The target is an Arm DNA-binding domain-containing protein from Moraxella.

Target sequence: MIEVKTDKQIIALKADQKEYHAKVHGKPRLSIRVRATKKGETKEWVYRYTKNGHTHKEFLGNYPTVSMAMAFDKWQELNELISKDIDPKTHYAKQAKEKERQKKINSALSVWRGQKHSRGAKKTR

Starting antibody Fv, numbered sequentially along each chain: VH: EVQLVESGGGLVKPGGSLRLSCAASGYTFTYSLMHWVRQAPGKGLEWIGYIKVRTGETHYNEKFKTRFTISVDKAKNSAYLQMNSLRAEDTAVYYCTRSTPLEQPFDYWGQGTLVTVSS VL: DIQMTQSPSSLSASVGDRVTITCRASEDDLFYLAWYQQKPGKVPKLLIYDISDLHTGVPSRFSGTGSGTDYTLTISSLQPEDVATYFCQQAEDNPYTFGQGTKLEIK

The two are predicted to dock like this:
Amino acid sequence: MIEVKTDKQIIALKADQKEYHAKVHGKPRLSIRVRATKKGETKEWVYRYTKNGHTHKEFLGNYPTVSMAMAFDKWQELNELISKDIDPKTHYAKQAKEKERQKKINSALSVWRGQKHSRGAKKTR
Amino acid sequence: EVQLVESGGGLVKPGGSLRLSCAASGYTFTYSLMHWVRQAPGKGLEWIGYIKVRTGETHYNEKFKTRFTISVDKAKNSAYLQMNSLRAEDTAVYYCTRSTPLEQPFDYWGQGTLVTVSS
Amino acid sequence: DIQMTQSPSSLSASVGDRVTITCRASEDDLFYLAWYQQKPGKVPKLLIYDISDLHTGVPSRFSGTGSGTDYTLTISSLQPEDVATYFCQQAEDNPYTFGQGTKLEIK
């Protein structure tokens, strides 16, 4: 199994006939998936965990857009979820629903404030 | 020191039932997964299933799901394997072994307990 | 189900020899792959996990590597205390499965 520790080592990873994974030194469960593309390759951060006896992957984005520092922060967050027996997929889905609910509340509040302001202004017309 | 101690093995007639126990000590039992693995005489290792100690949630090798039940008593730091409708091919040494949500390997094993199913 | 096929089934080697045991998976690109040592009359002990990571207290003469379907346990210089049966094991998907074992003896 190929292992990487530095940006230089990640940059040096090249596409092969098959996709492959490189382990990240000192970061259990974190790897880089290398896949061939028409332009060269993609390098995607992958976090592996087990749920119900099956391995699941959380894709954390592409290197270098997601830097090593960013990937290590995401890795630490996922470790905390897993150690507390919290399913990452359920956790992030719940966060997304809460963000959407907040947007609806904020939009409703904005419309309500706009209507209240508009009613006051229209009364002078 | 982490220790796992199985007990409850013995001789059982075909069609019979037996409950194995696994007493755990030396670590925080609640945050672990407890697995059962068996080894028939002169044969390899076969995974039966596990229980999440914290929640009681179980997952089984489909081969055993209808006859074997894993349970846990958190107050006694113990896990159990209930085996029903036993057959001759269930003759084996039965081990409990642990893992954690973050670490999948079986890092500590009990000494095993022998179950013999014979007429 | 993921089948794990070990080779050889048995092996005799001399003290100081380099020993290689292989494990082939029926599915590609496993990650949760471990090696266990079971000495005669003893219980299994973890040697290697996550393909190549050495478990605490395991001598550095043991190493693991692999990718795709092929995984290898190597003992760089065989010692008398390494007489055992060695098992590979996948924990990628239920049912977790073991190889059939490789019995290692000293000549």
């Amino acid at each position: 199994m190929i292992e990487v520790k530095t940006d230089k080592q990640i940059i040096a990873l090249k596409a092969d006939q098959k996709e492959y994974h490189a382990k990240v030194h000192g970061k259990p469960r974190l790897s880089i998936r290398v896949r061939a593309t028409k332009k060269g390759e993609t390098k995607e951060w992958v976090y592996r965990y087990t749920k119900n006896g099956h391995t699941h992957k959380e894709f954390l984005g592409n290197y270098p857009t997601v830097s090593m520092a960013m990937a290590f922060d995401k890795w630490q967050e996922l470790n905390e979820l897993i150690s507390k027996d919290i399913d990452p997929k359920t956790h992030y889905a719940k966060q997304a629903k809460e963000k959407e609910r907040q947007k609806k509340i904020n939009s409703a509040l904005s419309v309500w404030r706009g209507q209240k302001h508009s009613r006051g202004a229209k009364k002078t017309r | 020191e982490v220790q796992l101690v199985e007990s409850g093995g013995g001789l059982v007639k075909p069609g019979g039932s037996l409950r194995l126990s696994c007493a755990a000590s030396g670590y925080t039992f609640t945050y672990s997964l407890m697995h059962w693995v068996r080894q028939a005489p002169g044969k390899g290792l076969e995974w039966i299933g596990y229980i999440k100690v914290r929640t009681g949630e179980t997952h089984y090798n489909e081969k055993f799901k209808t006859r074997f039940t894993i349970s846990v008593d958190k107050a006694k730091n113990s896990a159990y394997l209930q085996m029903n409708s036993l057959r001759a091919e269930d003759t084996a040494v039965y081990y409990c072994t642990r893992s954690t949500p973050l670490e999948q390997p079986f890092d500590y094993w009990g000494q095993g307990t022998l179950v013999t199913v014979s007429s | 189900d993921i089948q794990m096929t070990q080779s050889p089934s048995s092996l005799s080697a001399s003290v100081g020899d380099r020993v290689t045991i292989t494990c082939r998976a029926s599915e590609d690109d496993l990650f949760y792959l471990a090696w266990y040592q079971q000495k005669p009359g003893k219980v299994p002990k973890l040697l290697i996990y996550d393909i190549s990571d050495l478990h605490t207290g395991v001598p550095s003469r043991f190493s693991g590597t692999g990718s795709g379907t092929d995984y290898t346990l190597t003992i760089s210089s065989l010692q008398p205390e390494d007489v055992a049966t060695y098992f590979c094991q996948q924990a990628e998907d239920n049912p977790y499965t073991f190889g059939q074992g490789t019995k290692l003896e000293i000549k």

Every structure here, like every gain, loss or tie, is computed rather than measured.

## Mutant 1: heavy 103, light 52

What would you expect heavy p.Glu103Gln + light p.Ser52Asp to do to binding, if anything?

Prediction: probably nothing. In CDR-L2, light Asp52 turns serine's hydrogen bond with target Lys23 into a salt bridge. It also bonds to the backbone of target Met1, but light Thr65 stops doing so, which may offset the gain. Heavy 103 has no lasting partner either way. The starting design remains the incumbent.

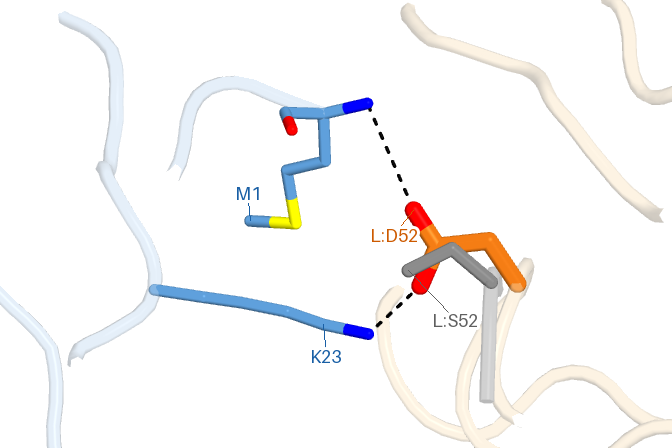
Light p.Ser52Asp beside target Met1 and Lys23, with the old side chain gray, the new one orange and target residues blue. Here and below, any dashes link polar atoms that lie close in one sampled model; the description keeps to bonds found in a majority of the models.

## Mutant 2: heavy 55 and 101, light 28 and 50

Claim: heavy p.Thr55Ile + heavy p.Pro101Lys + light p.Asp28Leu + light p.Asp50Gln improves predicted binding. Agree or disagree?

Prediction: disagree; it binds far worse. Heavy Pro101 rests against target Ile82, whereas lysine only grazes that area, and neighboring heavy Leu102 loses the target helix at Asn79, Ile82 and Ser83. The light swaps remove a salt bridge to target Lys18 and a hydrogen bond to target Lys23, while heavy 55 loses a marginal contact. Any of these could contribute.

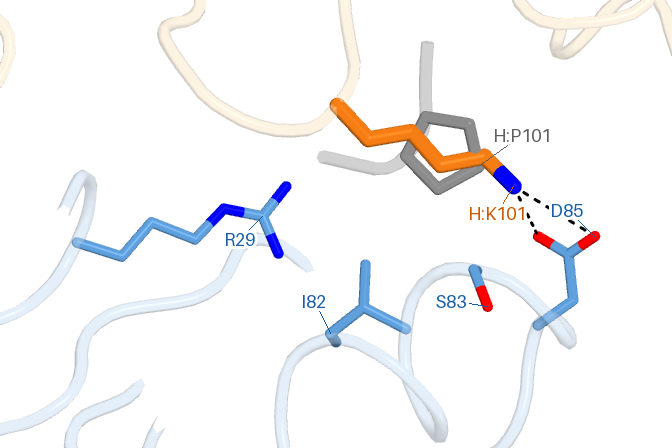
Heavy p.Pro101Lys with target Arg29, Ile82, Ser83 and Asp85.

## Mutant 3: light 94

How does light p.Asn94Val look for modelled binding?

Prediction: promising, as binding improves. Both residues lie against target Gly53 and share a backbone-to-backbone hydrogen bond with it. The gains are nearby: heavy His59 bonds to the backbone of target Asn52, and light Asp93 settles against target His54. Valine's compact, branched side chain may steady CDR-L3. This mutant becomes the incumbent.

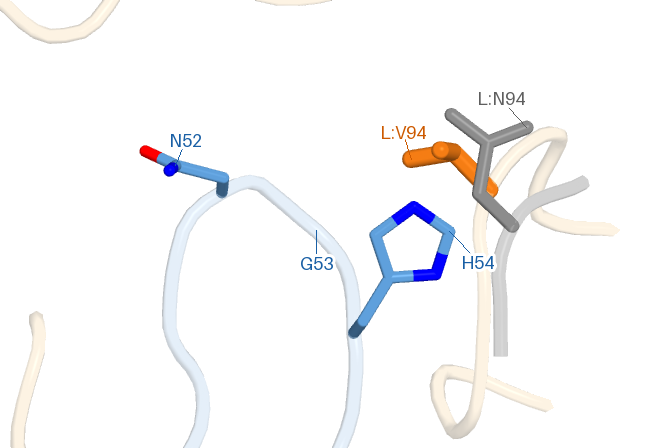
Light p.Asn94Val with target Asn52, Gly53 and His54.

## Mutant 4: heavy 57 and 102

Does heavy p.Glu57Tyr + heavy p.Leu102Pro push predicted affinity up or down?

Prediction: down. In CDR-H3, Leu102 spans target Arg29, Asn79, Ile82 and Ser83. Proline touches only Arg29 and loses the backbone hydrogen bond to it. Heavy 57 stays against target Asn52, though heavy His59 lets go of that residue. Losing leucine's reach is a plausible cause, but neither swap is tested alone.

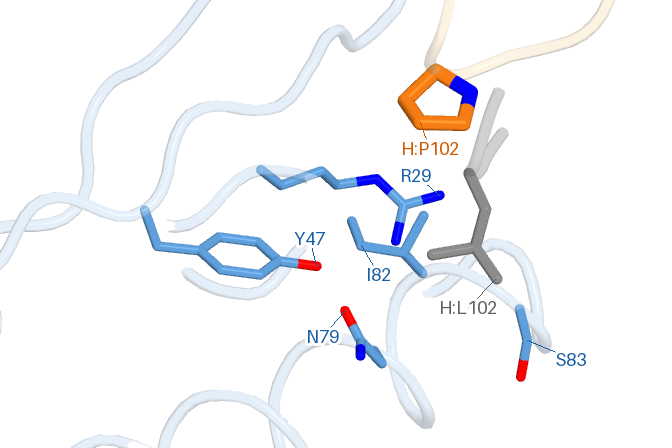
Heavy p.Leu102Pro with target Arg29, Tyr47, Asn79, Ile82 and Ser83.

## Mutant 5: heavy 31, light 29, 91 and 96

What effect on binding would you expect from heavy p.Tyr31Phe + light p.Asp29Ala + light p.Ala91Gly + light p.Tyr96Ser?

Prediction: probably a severe weakening. In the incumbent, heavy Tyr31 leans on target Lys84, light Ala91 and Tyr96 skim the surface, and light Asp29 has no regular partner. The mutant cannot be placed reliably on the target, so its contacts cannot explain the drop.

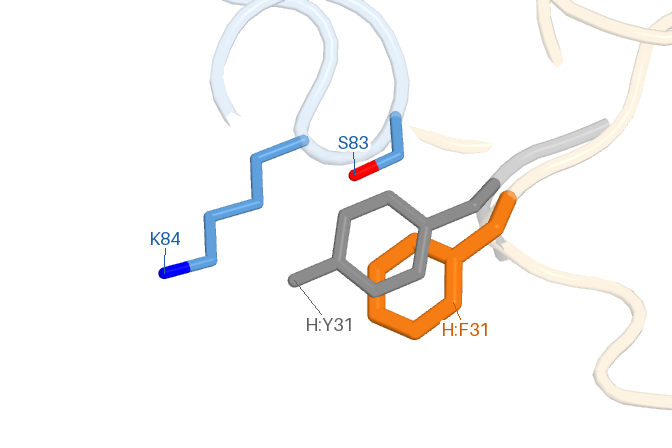
Heavy p.Tyr31Phe, laid onto the incumbent's pose, with target Ser83 and Lys84.

## Mutant 6: light 93

Claim: light p.Asp93Asn is a better predicted binder than the incumbent. Agree or disagree?

Prediction: disagree; it's about equal. The similarly shaped asparagine keeps aspartate's hydrogen bond and packing with target His54, and adds a bond to the backbone of target Thr55. The negative charge seems dispensable, but the swap is not kept.

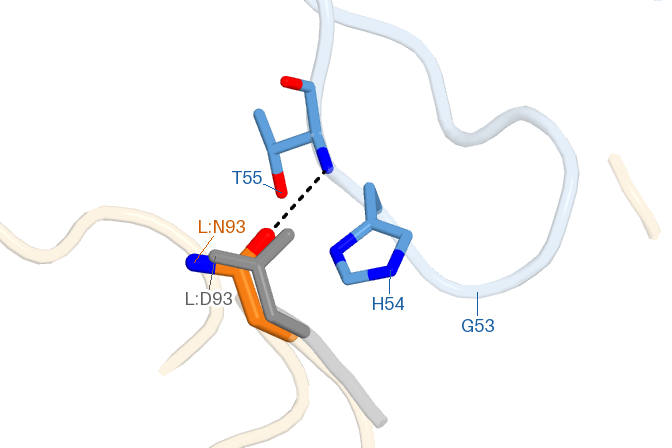
Light p.Asp93Asn with target Gly53, His54 and Thr55.

## Mutant 7: heavy 54

How does heavy p.Arg54Thr look for computed binding?

Prediction: unremarkable, with binding essentially unchanged. This CDR-H2 arginine lies against target Asp85, which the shorter threonine hardly reaches. Despite the opposite charges, that pairing appears to contribute little. The incumbent stays.

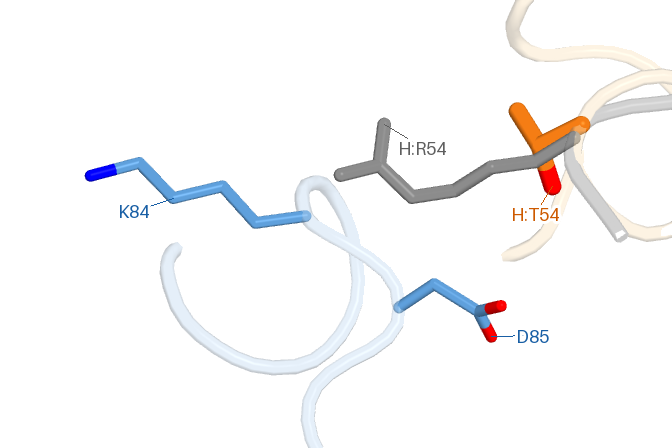
Heavy p.Arg54Thr with target Lys84 and Asp85.

## Mutant 8: heavy 104, light 52

In your view, does heavy p.Gln104Pro + light p.Ser52Asn move modelled affinity up or down?

Prediction: neither direction, it seems. Heavy Pro104 gives up glutamine's hydrogen bond and close fit with target Thr50. Light Asn52, another small polar residue, preserves serine's hydrogen bond to target Lys23. The pair is set aside.

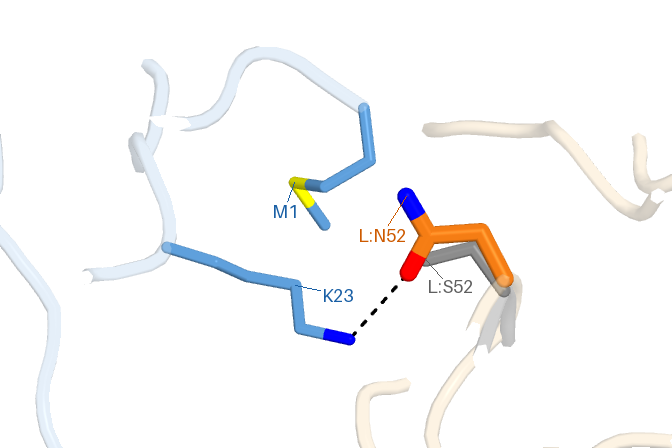
Light p.Ser52Asn with target Met1 and Lys23.

## Mutant 9: light 96

What would you expect light p.Tyr96Ile to do to binding strength?

Prediction: probably nothing. In the incumbent, this CDR-L3 tyrosine only brushes target Thr50 and Gly53, and isoleucine makes no persistent contact. There is apparently little to lose by trading the ring for another sizable hydrophobic group. The incumbent stands.

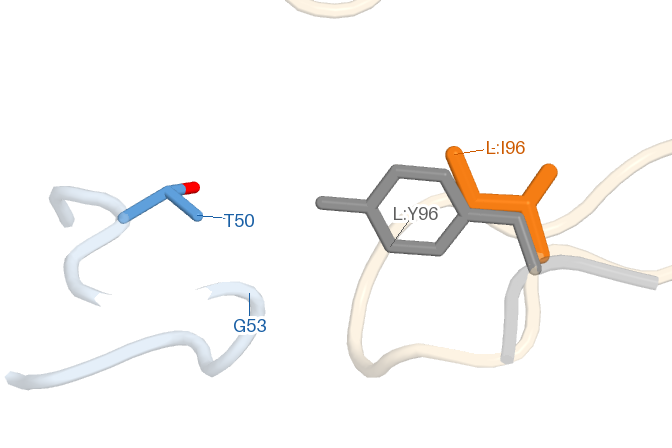
Light p.Tyr96Ile with target Thr50 and Gly53.

## Mutant 10: light 94

Claim: light p.Val94Phe beats the incumbent on predicted binding. Agree or disagree?

Prediction: disagree; it binds much worse. Phenylalanine lies against target Asn52 and Gly53, but valine's backbone hydrogen bond with Gly53 disappears, as does the bond from heavy Tyr50 to that glycine. Heavy Lys52 also ends up near the like-charged target Lys51. New hydrogen bonds form elsewhere, yet the ring seems too bulky to let this target loop seat as before.

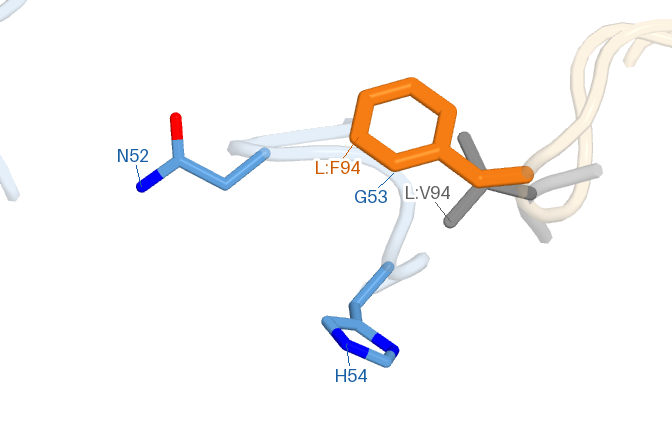
Light p.Val94Phe with target Asn52, Gly53 and His54.

## Mutant 11: heavy 50 and 101, light 28 and 93

How does heavy p.Tyr50Gln + heavy p.Pro101Val + light p.Asp28Glu + light p.Asp93Tyr look for modelled binding?

Prediction: poor; binding deteriorates. Heavy Gln50 loses tyrosine's hydrogen bond to the backbone of target Gly53, and light Tyr93 touches target His54 without aspartate's hydrogen bond. Heavy Val101 meets target Ile82 more loosely than proline does, while light 28 stays at the fringe of target Lys18. The damage may be spread over both loop and helix.

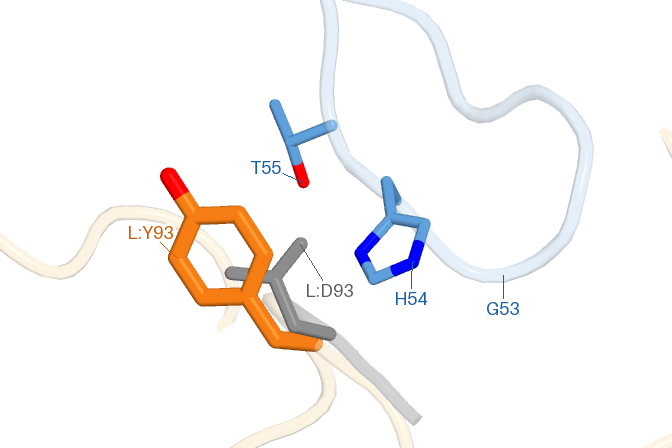
Light p.Asp93Tyr with target Gly53, His54 and Thr55.

## Mutant 12: heavy 104

Does heavy p.Gln104Pro alone send computed affinity up or down?

Prediction: neither, apparently. As in mutant 8, proline keeps only a glancing contact with target Thr50. Glutamine's hydrogen bond may be worth little, or proline's rigidity may compensate for it. The incumbent is unchanged.

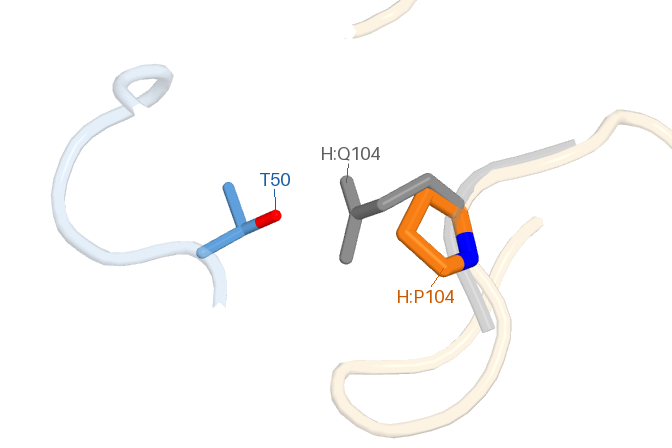
Heavy p.Gln104Pro with target Thr50.

## Mutant 13: heavy 54, 101 and 104, light 93

What do you expect heavy p.Arg54Thr + heavy p.Pro101Leu + heavy p.Gln104Pro + light p.Asp93Asn to do to binding?

Prediction: probably strengthen it. Heavy Leu101 keeps proline's contact with target Ile82 and extends to target Asp85, to which heavy Thr54 now hydrogen-bonds. Light Asn93 again adds a bond to the backbone of target Thr55, and heavy Pro104 again loosens contact with target Thr50.

Three of these swaps are neutral alone, which suggests either leucine's longer reach or a combined effect; leucine is never tested separately. All four enter the new incumbent.

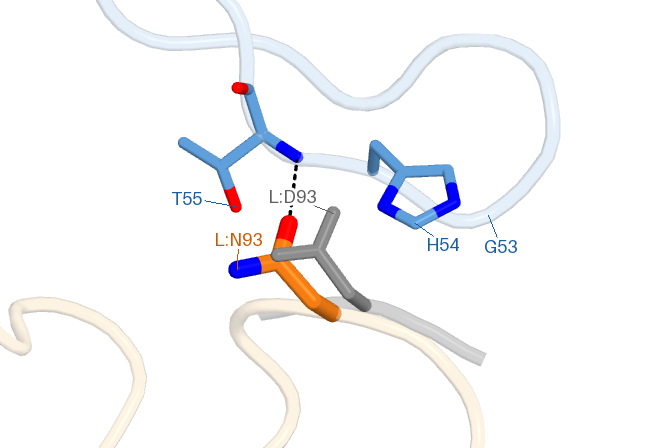
Light p.Asp93Asn with target Gly53, His54 and Thr55.

## Mutant 14: heavy 106, light 32

Claim: heavy p.Phe106Leu + light p.Tyr32Phe makes a better predicted binder. Agree or disagree?

Prediction: agree, it binds better. Without its hydroxyl, light 32 loses a hydrogen bond to the backbone of target Arg48, but the ring stays against target Arg48 and Thr55 and adds Arg29. Light Phe31 and heavy Glu103 also close in on that arginine, while heavy Leu102 loses its backbone bond to it.

Aromatic rings suit arginine's flat, charged end, which may help. Heavy 106 has no sustained target contact in either form but could reshape CDR-H3, so the credit cannot be divided. Both swaps are carried forward.

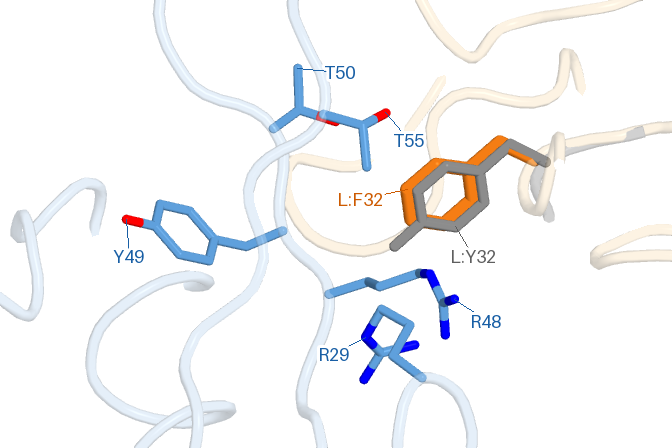
Light p.Tyr32Phe with target Arg29, Arg48, Tyr49, Thr50 and Thr55.

## Mutant 15: light 93

How does the reversal light p.Asn93Asp look for computed binding?

Prediction: unremarkable; binding is about the same. Aspartate retains asparagine's contacts with target His54 and, this time, the bond to the backbone of target Thr55. Light Gly66 loses a backbone bond with target Met1 at no evident cost. The incumbent keeps asparagine.

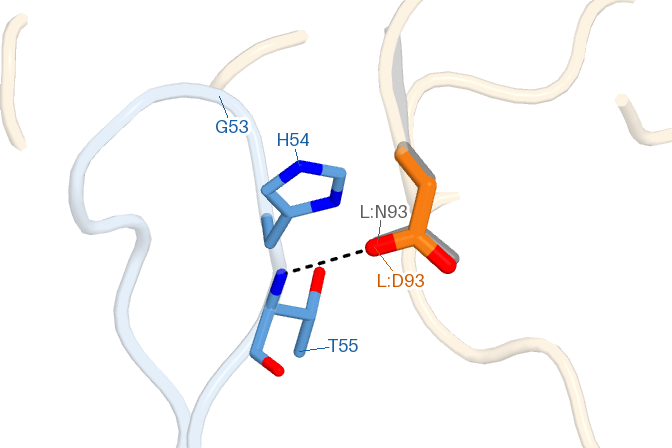
Light p.Asn93Asp with target Gly53, His54 and Thr55.

## Mutant 16: heavy 55 and 103, light 49 and 50

Which way does heavy p.Thr55Ile + heavy p.Glu103Leu + light p.Tyr49Ile + light p.Asp50Ile push predicted affinity?

Prediction: down. Heavy Glu103, uninvolved in mutant 1, now forms a salt bridge with target Arg29 that leucine cannot replace. Light Ile50 keeps its backbone bond to target Lys23 and nestles against target Lys23 and Pro28, but light Phe31 loses that lysine. Heavy 55 and light 49 remain peripheral. The lost salt bridge is one likely contributor, and the incumbent holds.

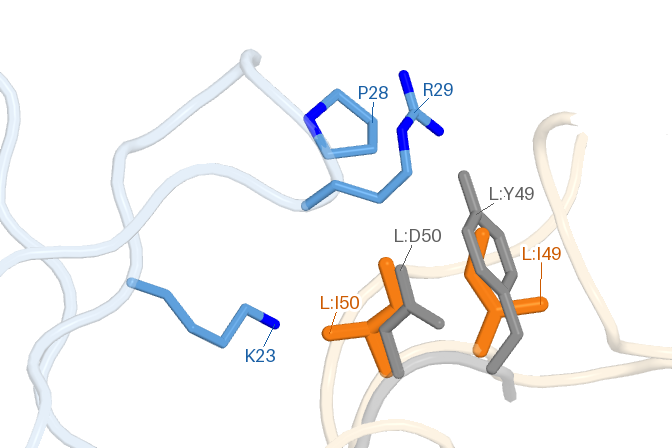
Light p.Asp50Ile + light p.Tyr49Ile with target Lys23, Pro28 and Arg29.

## The resulting design

Mutant 14 is the overall best, predicted to bind far better than the start. It carries heavy p.Arg54Thr + p.Pro101Leu + p.Gln104Pro + p.Phe106Leu and light p.Tyr32Phe + p.Asp93Asn + p.Asn94Val.

Final sequence: VH: EVQLVESGGGLVKPGGSLRLSCAASGYTFTYSLMHWVRQAPGKGLEWIGYIKVTTGETHYNEKFKTRFTISVDKAKNSAYLQMNSLRAEDTAVYYCTRSTLLEPPLDYWGQGTLVTVSS VL: DIQMTQSPSSLSASVGDRVTITCRASEDDLFFLAWYQQKPGKVPKLLIYDISDLHTGVPSRFSGTGSGTDYTLTISSLQPEDVATYFCQQAENVPYTFGQGTKLEIK

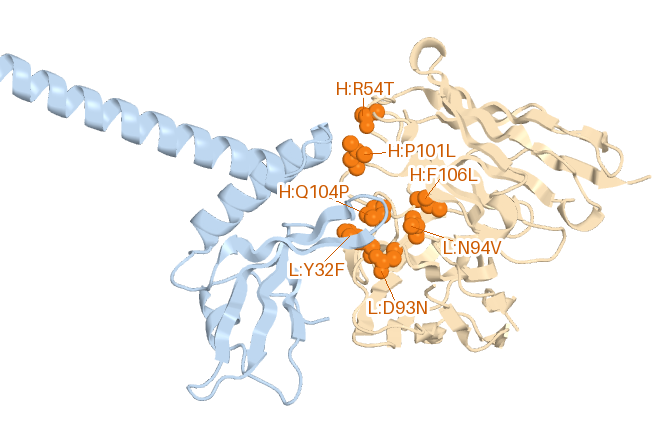
The whole final complex, with the target pale blue, the binder pale orange and side chains that differ from the start as orange spheres.

## What this target wants

At target Gly53 to Thr55, the predictions favor a close, hydrogen-bonded fit from heavy Tyr50 and the backbone of light 92 and 94. Light 94 does best with compact valine, and light 93 accepts aspartate or asparagine.

Elsewhere, the evidence comes mostly from combined swaps. The favored design lays leucines at heavy 101 and 102 against the target helix around Ile82, and meets target Asp85 with heavy Lys52 and Thr54. Aromatic rings at light 31 and 32 cover target Arg29 and Arg48. Acidic heavy Glu103 and light Asp53 pair with target Arg29 and Lys23, respectively, while light 52 appears to accept various small polar residues.

The predictions argue most clearly against a bulky ring at light 94. More tentatively, they disfavor lysine or valine at heavy 101, proline at heavy 102, and giving up the polar contacts of heavy Tyr50, light 93 or, once its salt bridge has formed, heavy Glu103.